Minibinder design against adenylate kinase

The target was adenylate kinase from Burkholderiales.

Target sequence: MAFVRGQHICKAQVHHRQQSGNESDEMGKVVYLTGAPATGKSTLCQRVAQLVPDLRVLSYSTLLRDYIERKHGLQFAEDGIRKQSALVVTRGDVAEVDEWLINEVEASRPTRDVIIDSHPVTKEEYGFRVTPFSVNNLKRLDADTFICLYASPQVLADRIRTNPAGRPLPTEFELAMHVQTQVSLATQYGLLLEKSCYLLDSAVDMDVLAAAVLTTAKLQRAP

Starting binder: SYDDYSPEEKEAVRDDVAGLLRAYYSDAFPENIEIVEKNKDSMTAKDIVKEGLEILDKYAKMQD

Structure prediction before any mutation:
């Protein structure tokens, strides 16, 4: 099988394509993924990572954990030695974490595809809160594709009943509102960056959903 | 290492961690965040961070 694909391409054809294909194939794709709770964002990211070689998954929970641990020196202080981060403690804000995300994406993008697992809309006692990127930071992030998962309130309620994860069961209206607010935000990000936003029904087979992500985000699966 | 932080430094660590949890996850469990916000004499800065990270993990599961 050494000649299944390579031996049918002469050196001139391969060389010609390599000379002309300098742009899109050298940089990894950056995918911004969001969705209301119980749409299965984390499971989807894991499945996509199994299909796409070297995909970097950046979840906000992991970013926040790493940011807090590095800023406050938890990893460095086991033997009592205090590092510079512990000596100067300042009030952190959303912009510092967004800067960290942008830097991690910029560091990864030259060599690997990136998927960002985010949840910028949260349910609160008073209603919903939207914690968006600033326009400047959204532009600096420069995601290639925006994806928002959705499902019916009935599907979301059933998923929460099966796996509550400490979540109280929202009303049907609250579930619908959460989904629509996430969709609205993701669509607006696409508008601001002149990029497509894809709305994907998460109430399908996981392999069907993962394939839709690969197609819409133009991610290349492993052979 | 516990005694390296002044009360003011421990309060700043607490405010920073609690502020990030509120900004990114929820005010939905104020008593859990309140644990991080309140400084008890027996808690080190390391203990404050550890409690905050446990709350972070709980909330992260809720958003998935």
């Amino acid at each position: 099988m050494a000649f299944v694909r390579g031996q049918h391409i002469c050196k001139a054809q391969v060389h010609h394509r390599q000379q002309s294909g300098n742009e899109s194939d050298e940089m990894g794709k950056v995918v911004y993924l969001t969705g209301a709770p119980a749409t299965g964002k984390s499971t989807l990211c894991q499945r996509v990572a199994q299909l796409v070689p070297d995909l970097r998954v950046l979840s906000y929970s992991t970013l926040l954990r790493d940011y807090i641990e590095r800023k406050h020196g938890l990893q460095f202080a086991e033997d009592g030695i205090r590092k510079q981060s512990a000596l100067v403690v300042t009030r952190g804000d959303v912009a510092e974490v967004d800067e960290w995300l942008i830097n991690e994406v910029e560091a990864s993008r030259p060599t690997r595809d990136v998927i960002i697992d985010s949840h910028p809309v949260t349910k609160e006692e008073y209603g919903f809160r939207v914690t968006p990127f600033s326009v400047n930071n959204l532009k600096r992030l420069d995601a290639d594709t925006f994806i928002c998962l959705y499902a019916s309130p009935q599907v979301l309620a059933d998923r929460i009943r099966t796996n509550p994860a400490g979540r109280p069961l929202p009303t049907e209206f609250e579930l619908a509102m959460h989904v629509q607010t996430q969709v609205s935000l993701a669509t607006q990000y696409g508008l601001l960056l002149e990029k497509s936003c894809y709305l994907l029904d998460s109430a399908v087979d996981m392999d069907v959903l993962a394939a839709a992500v690969l197609t819409t985000a133009k991610l290349q699966r492993a052979p | 290492s516990y005694d390296d932080y002044s009360p003011e430094e421990k309060e700043a660590v607490r405010d920073d961690v609690a502020g990030l949890l509120r900004a990114y996850y929820s005010d939905a469990f104020p008593e859990n965040i309140e644990i991080v916000e309140k400084n008890k004499d027996s808690m080190t800065a390391k203990d404050i961070v550890k409690e905050g990270l446990e709350i972070l993990d709980k909330y992260a599961k809720m958003q998935d």

All structures were computer models, and the effects on binding were predicted from them rather than measured.

The first trial, Y5F, was predicted to be harmless but no help, and was not kept. Tyr5, in the binder's opening loop, packed against target Arg82. Phenylalanine did the same, suggesting that the hydroxyl added little.

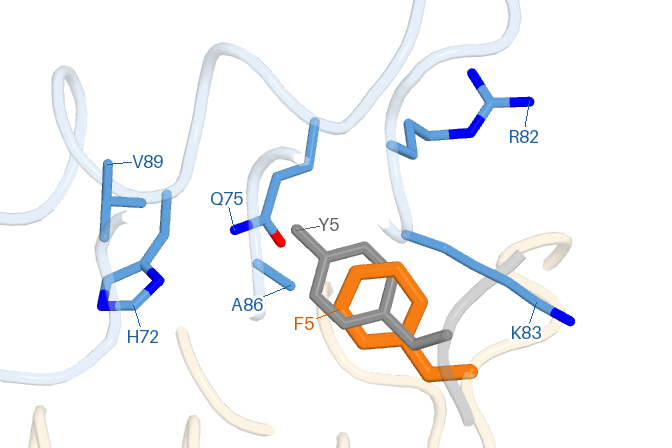
Y5F near target Arg82, Lys83 and Ala86, with the old side chain gray, the new one orange and target residues blue. Dashes in these pictures mark polar contacts in a single prediction; the discussion ignores those that don't recur across predictions.

With Q63N, predicted affinity rose, and the variant became the parent. At the end of binder helix 3, both amides packed against target His119, and both residues hydrogen-bonded through their backbone to Lys41. Binder Glu9 gained packing on target Leu87, but the unchanged local contacts left the benefit of the shorter side chain unexplained.

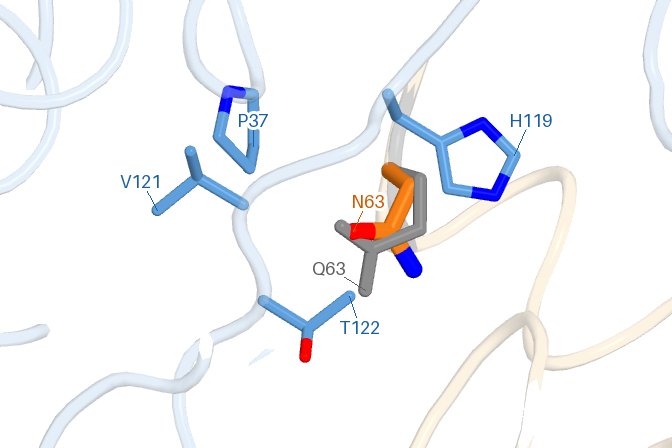
Q63N with target Pro37, His119 and Thr122.

E9K ranked worse and was dropped. Glu9 in binder helix 1 had rested against target Leu87, whereas lysine found no lasting partner. Since the glutamate had paired with target Arg82 in the starting model, a positive charge may have been unwelcome here.

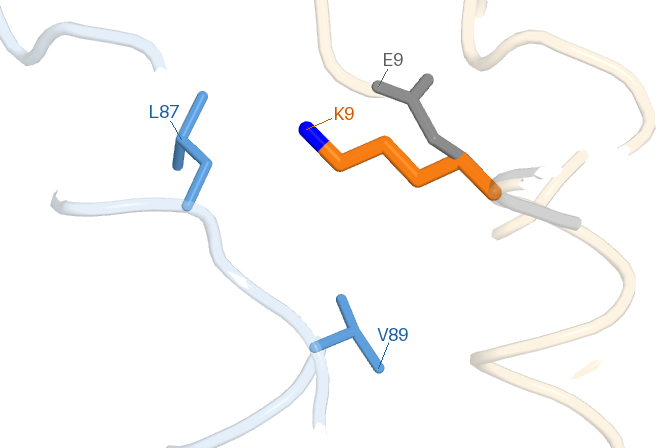
E9K beside target Leu87 and Val89.

A60P was predicted to be very harmful and was discarded. Ala60 in binder helix 3 only grazed target Ser61, and the variant could not be placed with confidence. Proline lacks the backbone NH that a helix needs, so it probably distorted the segment leading to the binder's C-terminal contacts.

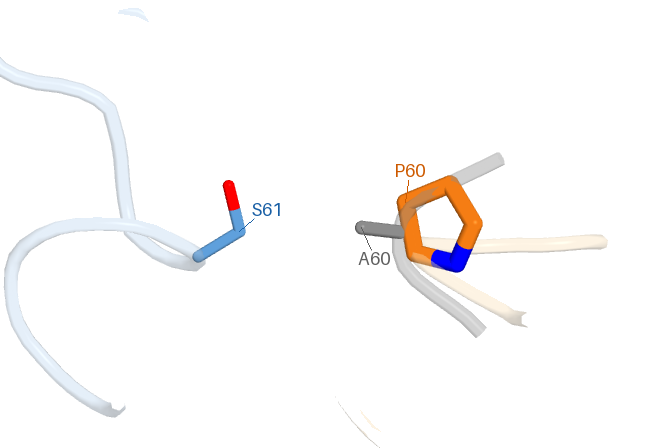
A60P near target Ser61, with the variant laid onto the parent's pose.

Predicted affinity fell sharply with D27R/D57E, and neither swap was kept. Asp27 in binder helix 2 had formed a salt bridge with target Arg129 and hydrogen bonds with Glu124 and Tyr126. Asp57 in helix 3 had paired with target Arg65. The variant gave no reliable pose. An arginine facing Arg129 could have been repelled, but a longer acid at 57 might also have fitted poorly, and the effects could not be separated.

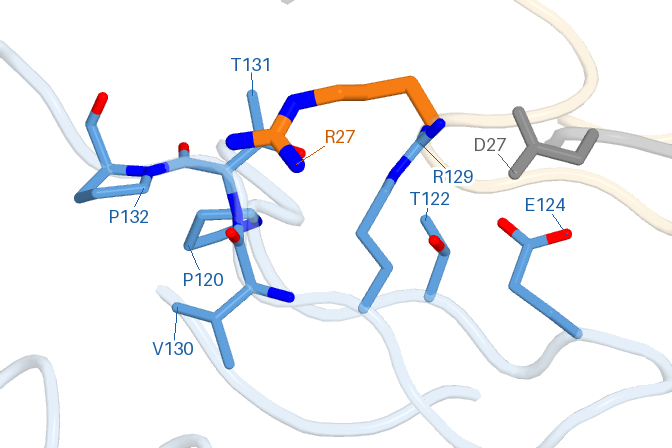
D27R near target Glu124 and Arg129, with the variant superimposed on the parent's pose.

L53W ranked far worse, so the parent stood. Leu53 in binder helix 3 lay against target Arg65, Ile68 and Glu69. Tryptophan traded Glu69 for Leu64, while binder Asp16 lost its packing on target Lys71 and binder Val49 came away from His72. The large ring seemingly disturbed the fit along this target helix, which new backbone hydrogen bonds from binder Asp64 did not offset.

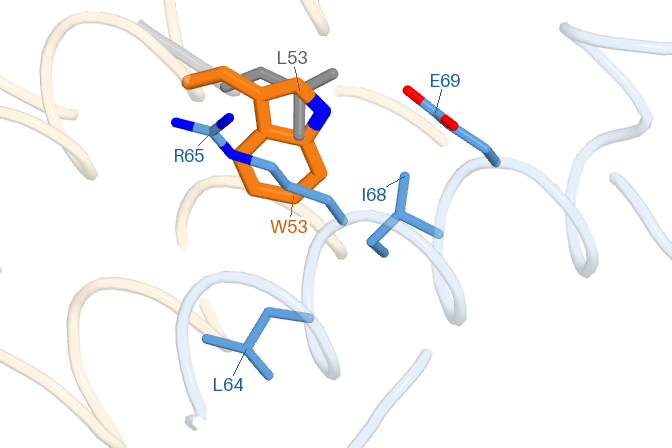
L53W against target Leu64, Arg65, Ile68 and Glu69.

A45W was predicted to diminish binding greatly and was rejected. Ala45 in binder helix 3 had no steady contact with the target, and the variant's placement was uncertain. Contacts offered no explanation, though tryptophan may have crowded either the binder's own fold or the nearby target surface.

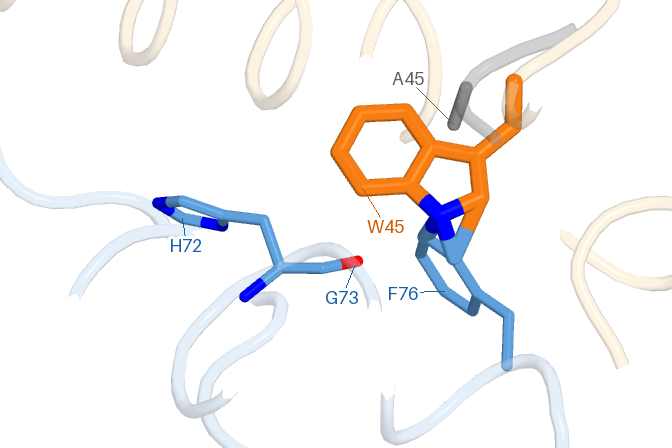
A45W near target His72, Gly73 and Phe76.

Y25S left predicted affinity about the same and was not adopted. Tyr25, in the loop after binder helix 1, packed on target Leu64 and His119, while serine only brushed Thr122, Glu124 and Arg129. Binder Asp64 gained hydrogen bonds to target Ala38 and Ser42. Either those compensated, or the ring mattered less than its contacts implied.

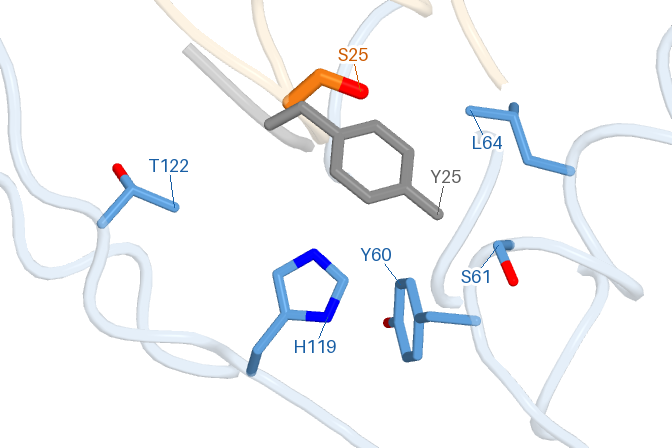
Y25S with target Leu64, His119 and Thr122.

V49L was predicted to be harmful and was set aside. Val49 in binder helix 3 touched target His72 and Leu74. Leucine met Ile68 and Glu69 instead, and binder Leu56 lost its packing on target Arg65. Even this modest increase in size appeared to shift how the helix sat.

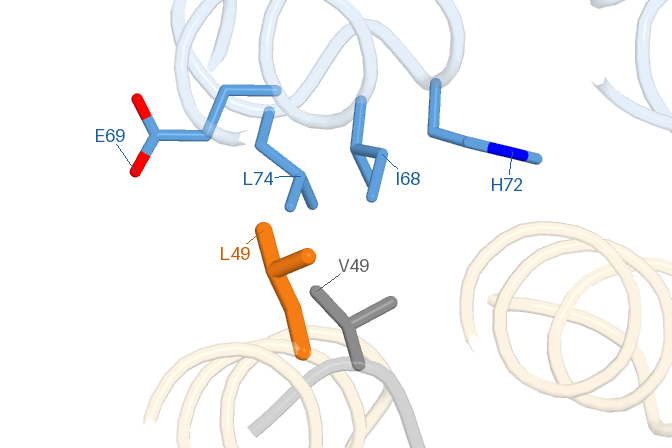
V49L among target Ile68, Glu69, His72 and Leu74.

Y5G ranked worse, leaving the parent in place. The binder's Tyr5, now modelled against target Lys83, gave way to a glycine with no stable contact. Given that phenylalanine had been tolerated, the loss probably reflected the missing ring or a floppier loop.

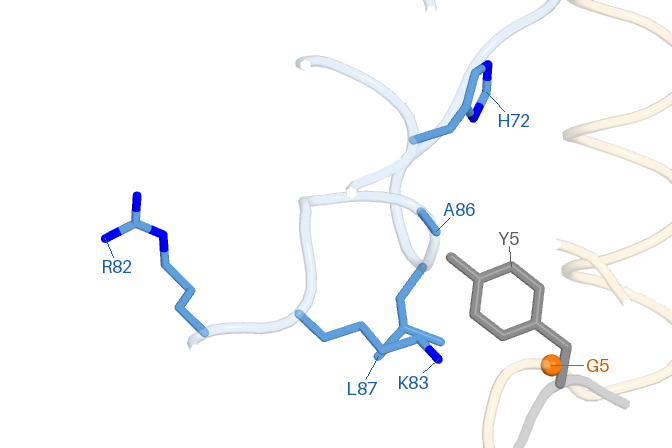
Y5G near target Arg82, Lys83 and Ala86.

For V13A/K61R, predicted affinity fell steeply, and the pair was dropped. Val13 in binder helix 1 had packed on target His72, and Lys61 in helix 3 had lightly touched Ala165 and Arg167. No trustworthy pose emerged. Alanine may have left a gap at His72, or arginine may have sat badly near Arg167; neither swap was tried alone.

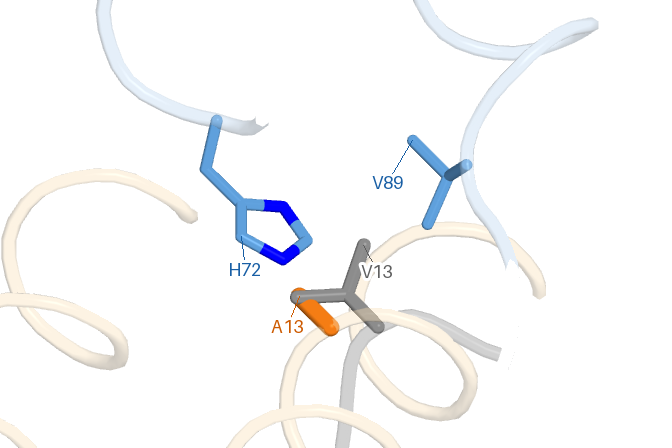
V13A beside target His72 and Val89.

A23F ranked about level with the parent and was not carried forward. In binder helix 1, phenylalanine kept alanine's packing on target Val94 and its backbone hydrogen bond to Arg129, and also reached Thr131. However, binder Asp16 and Leu20 lost packing on target Lys71 and Gly92, respectively, perhaps cancelling the gain.

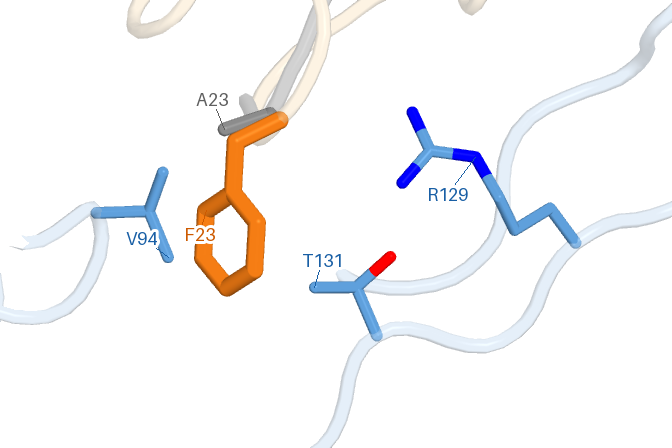
A23F with target Val94, Arg129 and Thr131.

D16F/L56Y was predicted to diminish binding severely and was discarded. Asp16 in binder helix 1 had made a salt bridge with target Lys71 and hydrogen bonds with His72 and the Gly92 backbone, which a phenylalanine side chain cannot do. Leu56 in helix 3 had packed on target Leu64 and Arg65. The variant lacked a credible pose, plausibly from losing that polar network, although tyrosine's bulk could also have been responsible.

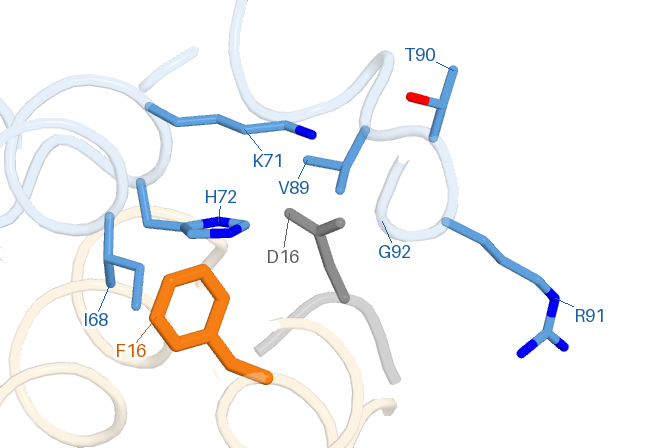
D16F near target Lys71, His72 and Gly92, with the variant overlaid on the parent's pose.

P30R was predicted to boost binding and became the new parent. Pro30 in binder helix 2 had no steady partner, whereas arginine formed a salt bridge with target Glu125, a likely source of the gain on this acidic stretch. Nearby, binder Tyr25 and Ser26 gained hydrogen bonds to target His119 and Arg129, respectively. Binder Tyr24 lost its hydrogen bonds to Val94 and His119, and Tyr25 its packing on Leu64.

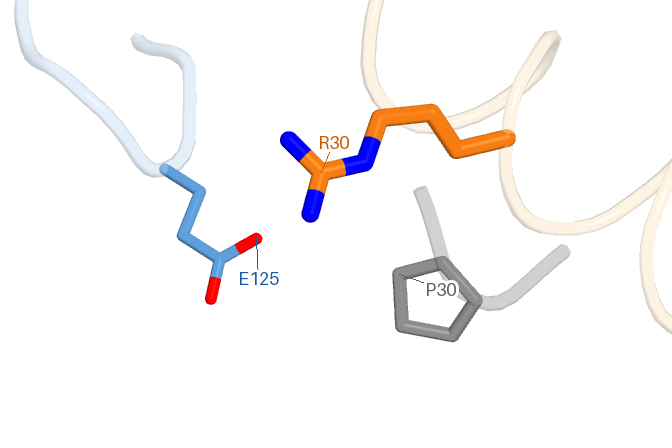
P30R and target Glu125, with the old binder laid onto the new pose.

Predicted affinity fell with L20M, which was not kept. Leu20 in binder helix 1 sat against target Tyr67, Ile68 and Gly92. Methionine retained these and added Leu64, while binder Tyr5 and Glu9 lost touch with target Ala86. The local contacts did not account for the fall, but branched leucine may have suited this greasy site better than a more flexible chain.

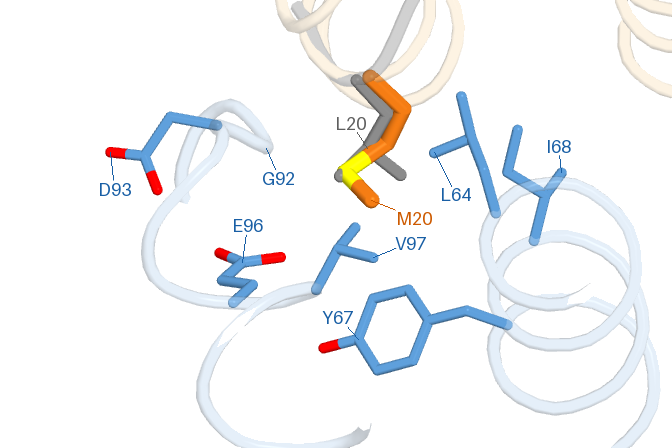
L20M among target Leu64, Tyr67, Ile68 and Gly92.

Y5F/F29A was predicted to be helpful, and both swaps were kept. The binder's Tyr5 had packed on target Ala86, while Phe5 only skimmed Gln75. Position 29 in helix 2 had no steady target contact before or after. Binder Tyr2 gained a hydrogen bond to target His72, and binder Val17 gained packing there, so the benefit may have been indirect. Y5F had been neutral on an earlier parent, but F29A was never tested alone, so neither could take the credit.

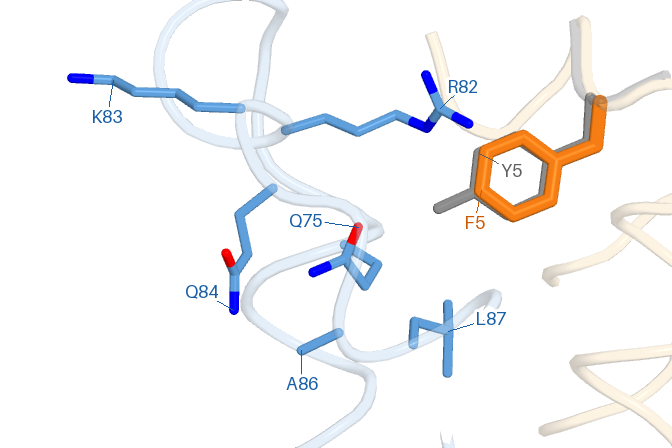
Y5F near target Gln75, Arg82 and Ala86.

The best design carried Y5F/F29A/P30R/Q63N. It ranked far better than the start and had a confidently predicted interface.

Final binder: SYDDFSPEEKEAVRDDVAGLLRAYYSDAARENIEIVEKNKDSMTAKDIVKEGLEILDKYAKMND

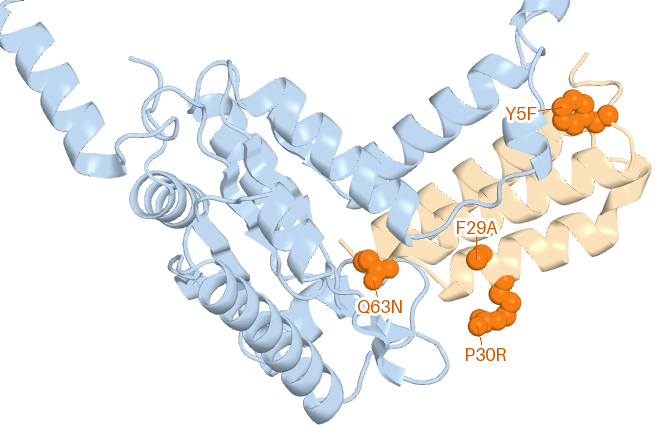
The final complex, with the target pale blue, the binder pale orange and the side chains that differ from the start as orange spheres.

Overall, the predictions favored aliphatic side chains of modest size along the target helix from Leu64 to His72: leucine at binder positions 20 and 53, and valine at 49. Binder Leu56 and Tyr24 extended this packing, though neither was changed alone. Around it, the models paired binder Asp16 with target Lys71 and His72, Asp57 with Arg65, and Arg30 with Glu125, while Ser26 and Asp27 hydrogen-bonded to the Glu124 to Arg129 stretch. Of these polar residues, only Arg30 was supported by a single swap.

The predictions also preferred asparagine to glutamine at binder position 63 and an aromatic ring to glycine at 5, while 23 and 25 tolerated changes in size. They argued against tryptophan at 45 or 53, leucine at 49, methionine at 20, lysine at 9 and proline at 60 within helix 3.